The target was an Asp23/Gls24 family envelope stress response protein from Oscillospiraceae. Its site spanned helices and neighboring strands, mixing nonpolar surface with charged side chains.

Target sequence: MLFKTKGELGMICVRDRAIKTIASHVACSCYGVIGLANKGIKKSFLSATDALEDAIKVTYSNGLIIDIHIYVSYGMNIQTISQNILETLTYTLNDSFGLKVNKVNVHVDGIRMDK

The starting design was a helical minibinder of 70 residues: HKKPRKKERQEEEEQILRQVESENSLQRLISYLIEALTRGMSRDAIERILEKIERVDPEVGEELLALVLN

Modelled complex:
Amino acid sequence: MLFKTKGELGMICVRDRAIKTIASHVACSCYGVIGLANKGIKKSFLSATDALEDAIKVTYSNGLIIDIHIYVSYGMNIQTISQNILETLTYTLNDSFGLKVNKVNVHVDGIRMDK
Amino acid sequence: HKKPRKKERQEEEEQILRQVESENSLQRLISYLIEALTRGMSRDAIERILEKIERVDPEVGEELLALVLN
């Protein structure tokens, strides 16, 4: 259990898997993001699930704190991509899922040629 | 509230739900859920997407059901 929050009908217990899955979707949908980065193993053929789970860390302290590691396209403005992810993820979690977001830390682990 | 004709709305939702029924990727199902919530799709449509997520990943599905439908 990562944290508890109030819903319309009472307390809701939330774990980090749902949040990680939402964050993965949002980041990979943002323009200029090629994918999530796995810092543990350079061999991405090991496990797609393993790589995905390592790229995102979720904790809770007065709202969600999300750390996400990405690769971006060559020639993109890193500050713009990071801000877009932060804004989109904060909005999505709050508007669609009713969750308070404290901080989103976007880590650009590498730059890749598009495709 | 000025709605599209009920038939047109139902057809749009059924098209999306057909795609959801054949989808087995958790990440893509989350995409469908977020889009459905953003569009303001019917509660029945949202529930069907959440039930599909629960079949694919029971832990994530249970958490999202509680967050979205409560």

All structures and binding outcomes here were computed, and none was measured in an experiment.

At the start, the binder's helix 2 lay against target T21, H25 and F97. Helix 4 reached target V14, A18 and F97, with acidic binder residues near target R15 and R17. Swaps always refer to the binder, and each trial was built on the best design so far and compared with it.

When V60T+L67Y went into the binder in trial 1, predicted affinity fell sharply. Binder V60 had rested on target R17 and A18, and binder L67 on target I12, V14 and L99. The variant could not be placed reliably. Added polarity or bulk may have been responsible, but neither swap was tested alone.

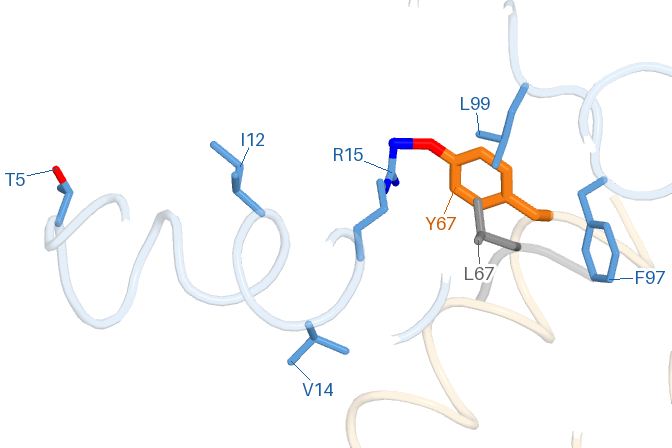
L67Y is shown near target I12, V14 and L99, with the old side chain gray, the new one orange and target residues blue. Throughout, dashed lines are the polar contacts of just the one model drawn; a bond that most other predictions lack is treated as absent in the text.

The thing to know about L64S, in trial 2, is that it greatly weakened the modelled interaction. The leucine had contacted target A18 and F97, while the serine variant had no dependable placement. A small, polar serine probably could not cover that nonpolar patch.

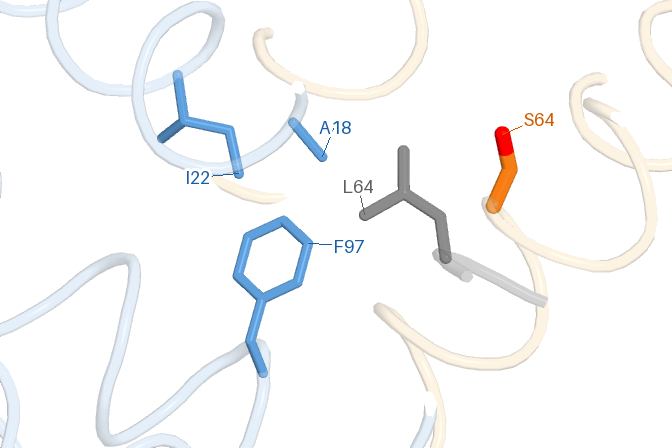
L64S is shown with target A18, I22 and F97.

Once T38R+G40K was made in trial 3, binding was expected to increase, and both swaps were carried forward. At the end of the binder's helix 2, T38 had only grazed target S96, whereas the longer arginine hydrogen-bonded to target T92. Loop position 40 made no lasting contact before or after, and binder E59 gained a salt bridge to target R17. The arginine's reach may have helped, though its effect was not isolated.

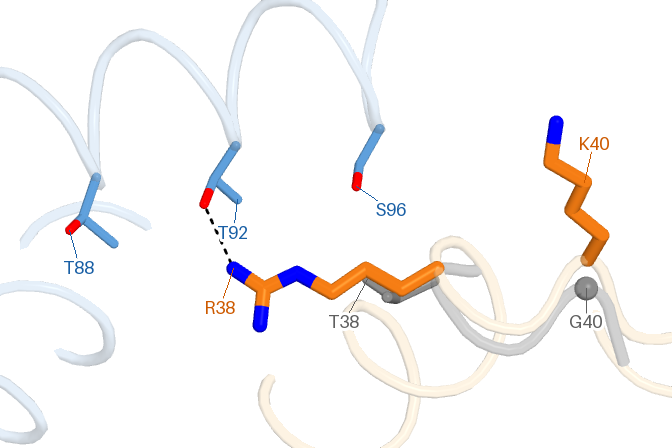
T38R+G40K is shown with target T88, T92 and S96.

In trial 4, E63D was expected to bind more tightly than the best design so far, and it was kept. In the preceding model, this helix 4 glutamate had formed a salt bridge with target R15 and a hydrogen bond to the backbone of target A18. Aspartate kept the bridge, bonded to the backbone of R15 instead and touched target V14. Binder E62 also replaced E59 in pairing with R15. The shorter acid seemed to fit the target strand better.

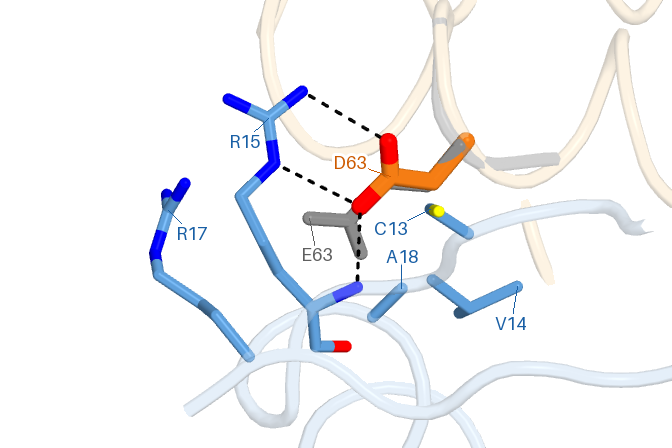
E63D is shown with target V14, R15 and A18.

According to the prediction, L33F in trial 5 bound far worse than the best design so far. Both side chains met target F97 from helix 2, but the binder shifted, and its I34 lost target T92 and F97. The larger ring probably did not fit the space that leucine had filled.

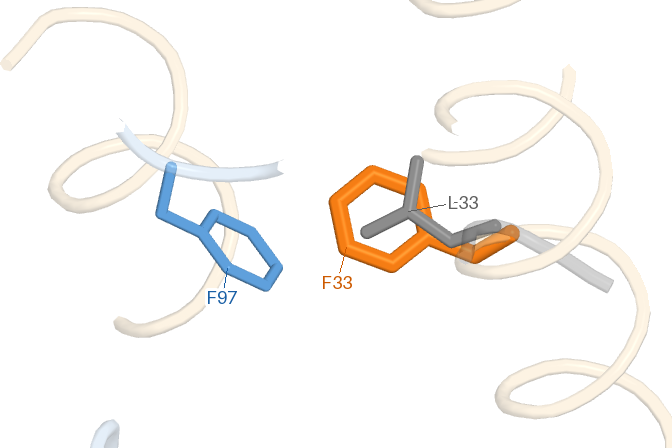
L33F is shown with target F97.

In trial 6, S31A+I34V+L37M+A66K left the binder's predicted hold tighter, and all four swaps were kept. On helix 2, position 31 still only brushed target H25. Binder V34 kept H25 but gave up target T92 and F97, and binder M37 kept target S96 but lost F97. On helix 4, alanine had scarcely reached target I12, whereas lysine lay against it and hydrogen-bonded to the backbone of target C13. Binder D63 and L64 also gained target A18. These gains may have outweighed the losses, but no single swap could be credited.

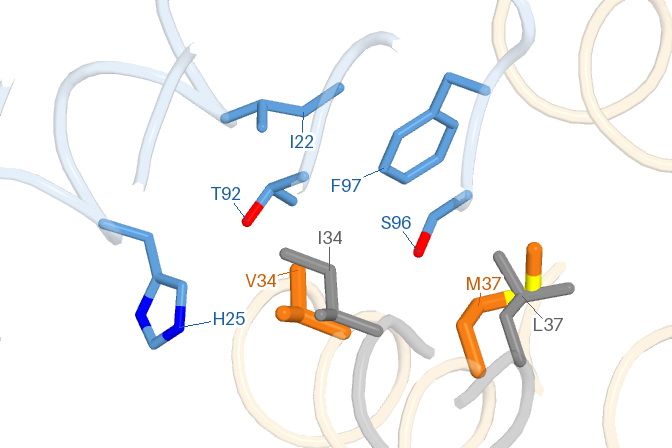
I34V+L37M is shown with target H25, T92, S96 and F97.

When K66H+N70D was introduced in trial 7, computed affinity fell. Histidine stayed against target I12 but lost the backbone bond to target C13. The binder's last residue moved from target I12 to target K6, making a backbone hydrogen bond there. That new bond apparently did not make up for what was lost.

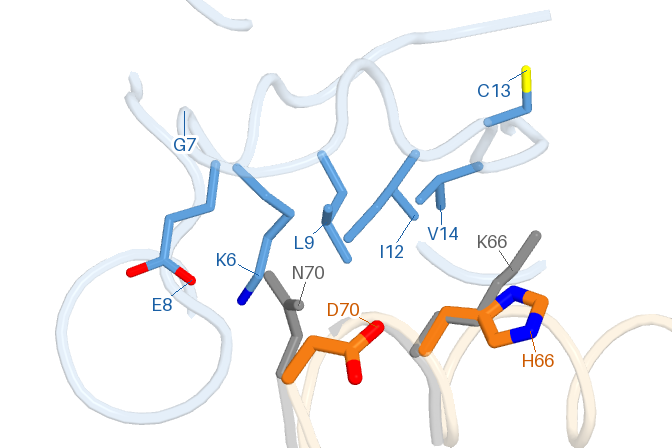
K66H+N70D is shown with target K6, I12 and C13.

The point about L33F, repeated in trial 8 on the newer design, is that it again greatly weakened the predicted interaction. The ring still touched target F97, but binder I30 lost target H25, binder V60 lost target A18, and binder E62 lost its bridge to target R15. Similar outcomes in two backgrounds suggested that position 33 had little room for a ring.

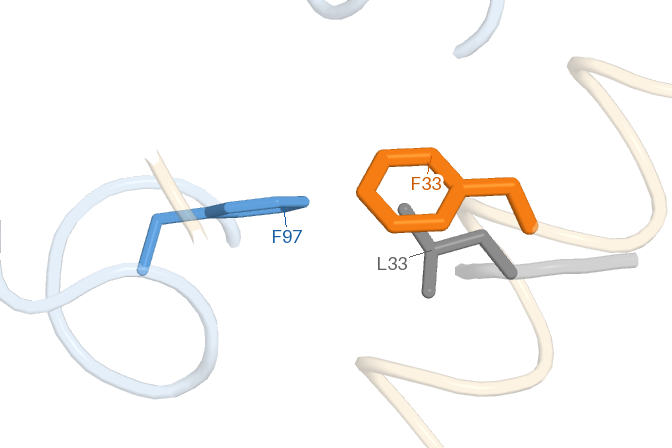
L33F is shown beside target F97.

Once L33N+V60I+K66R+N70D was made in trial 9, binding was expected to drop steeply. Asparagine hardly reached target F97, and isoleucine kept target R17 but lost A18 and T21. Arginine preserved the lysine's contacts but put positive charge near target R15, while aspartate left target I12. Binder L64 also lost its nonpolar contacts. Poorer packing and charge repulsion were both plausible causes.

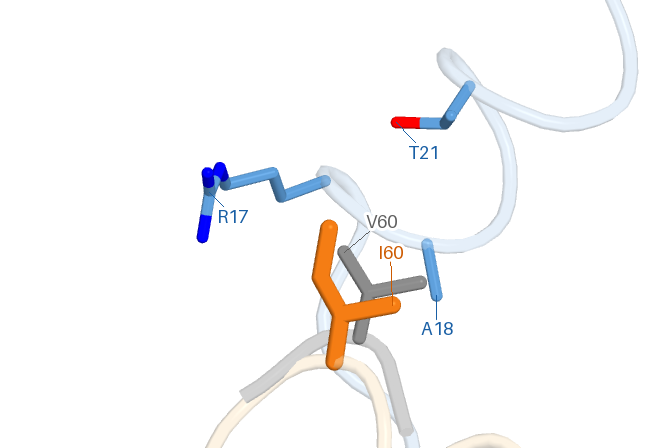
V60I is shown with target R17, A18 and T21.

In trial 10, E59L+N70E was expected to bind much more weakly than the best design so far. Binder position 59 largely withdrew from target R15, as did position 70 from target I12, and binder E62 lost its salt bridge. Removing an acid beside the target's arginines may have been costly, though the terminal swap could also have contributed.

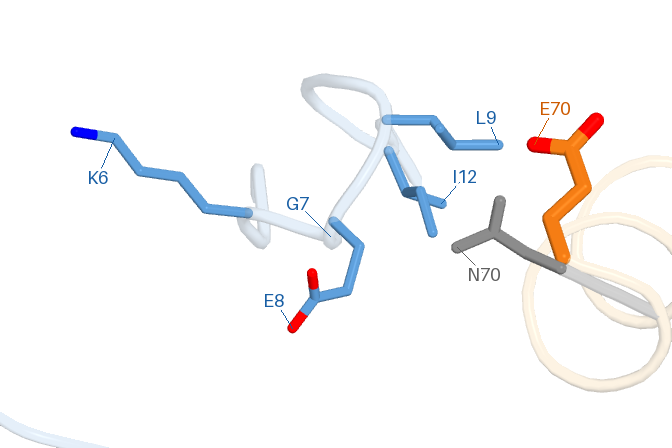
N70E is shown with target K6, L9 and I12.

By the prediction for trial 11, A31R+M37F+E62D+K66A bound far worse. No trustworthy arrangement emerged, so only the old contacts offered clues. Alanine could not reproduce the lysine's reach to target C13, and a shorter acid might have missed target R15. The other swaps added bulk near target H25 and S96.

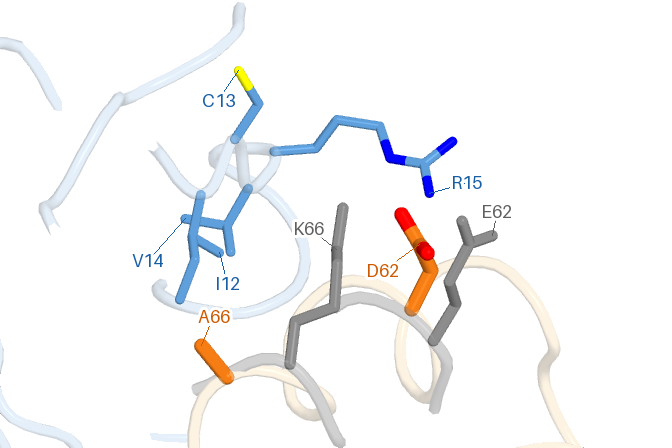
E62D+K66A is shown laid onto the earlier design's pose, with target I12, C13 and R15.

In trial 12, H1N left the modelled hold about as it was, and it was not kept. Neither side chain at the binder's first position made steady contact with the target, which probably explained the indifference.

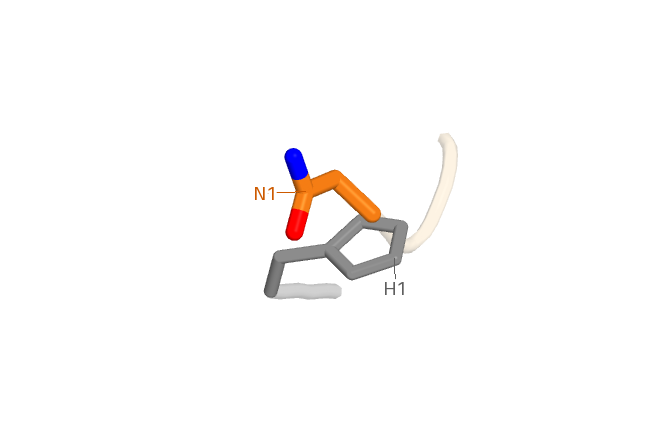
H1N is shown with the old binder laid onto the new pose and no target residue close enough to draw.

When S22K went into the binder in trial 13, predicted affinity held roughly level, so serine stayed. This helix 1 position did not engage the target, and the added charge found no partner there.

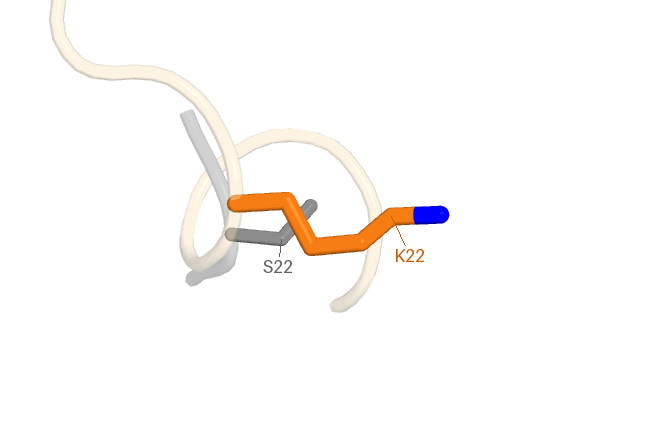
S22K is shown with no target residue near enough to draw.

The thing to know about I30Q+D63L, in trial 14, is that it severely weakened the computed interaction. Binder I30 had rested on target T21 and H25, and binder D63 had gripped both the backbone and side chain of target R15. The variant's placement was uncertain, but putting a polar group at a packing position and a nonpolar one at a charged position probably suited neither.

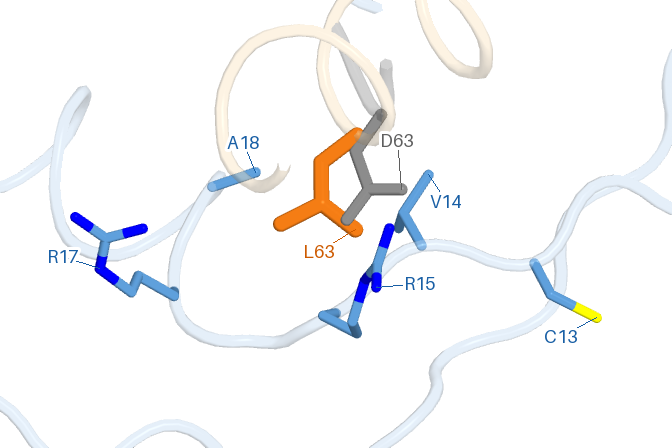
D63L is shown laid onto the earlier design's pose, with target V14, R15 and A18.

Once L26I+A31I+E62D+L64Y was made in trial 15, binding was expected to decrease greatly. Binder positions 26 and 31 had made only glancing contacts, whereas E62 had paired with target R15 and L64 had nestled against target A18, I22 and F97. Tyrosine may have crowded that patch, but without a reliable model of the complex the cause remained open.

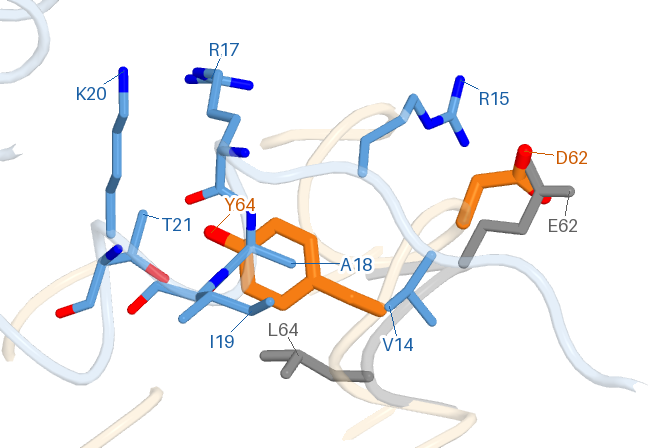
E62D+L64Y is shown laid onto the earlier design's pose, with target R15, A18 and T21.

In trial 16, N24T left the predicted hold essentially unchanged, and it was not adopted. This binder loop position had no persistent target contact with either side chain.

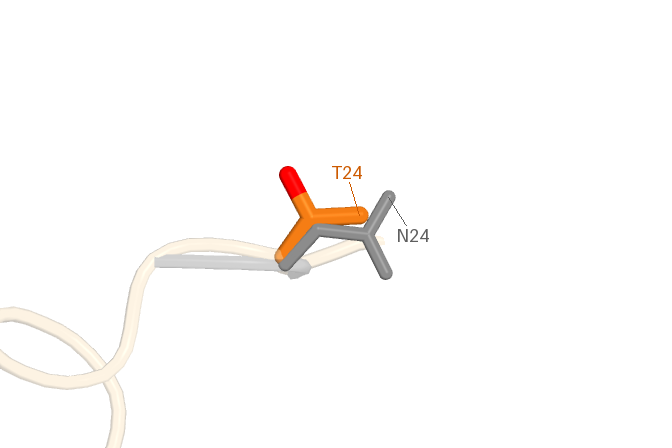
N24T is shown with no target residue within drawing range.

The best design overall came from trial 6 and carried S31A+I34V+L37M+T38R+G40K+E63D+A66K. It was predicted to bind far better than the start, with a confidently modelled interface in which binder K40 also formed a salt bridge with target D95.

Final sequence: HKKPRKKERQEEEEQILRQVESENSLQRLIAYLVEAMRRKMSRDAIERILEKIERVDPEVGEDLLKLVLN

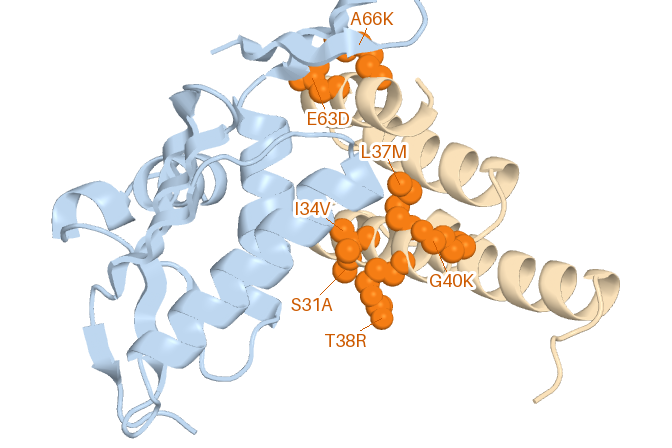
The final complex is shown with the target pale blue, the binder pale orange and side chains that differ from the start as orange spheres.

For this target, the predictions favored an aliphatic binder face: L33, L64, L67 and V68 around target F97, V60 against target A18, and I30 and V34 against target H25. Beside it, they favored acids at binder positions 57, 59, 62 and 63 facing target R15 and R17, with aspartate preferred over glutamate at 63. Lysine at binder 66, reaching the backbone of target C13, and basic residues at 38 and 40 belonged to favored combinations, though none was tested alone.

The clearest things to avoid were phenylalanine at binder 33 and serine at 64. Combined swaps also argued, less directly, against removing the acids or making the packing positions polar. Swaps at binder 1, 22 and 24, outside the interface, made little predicted difference.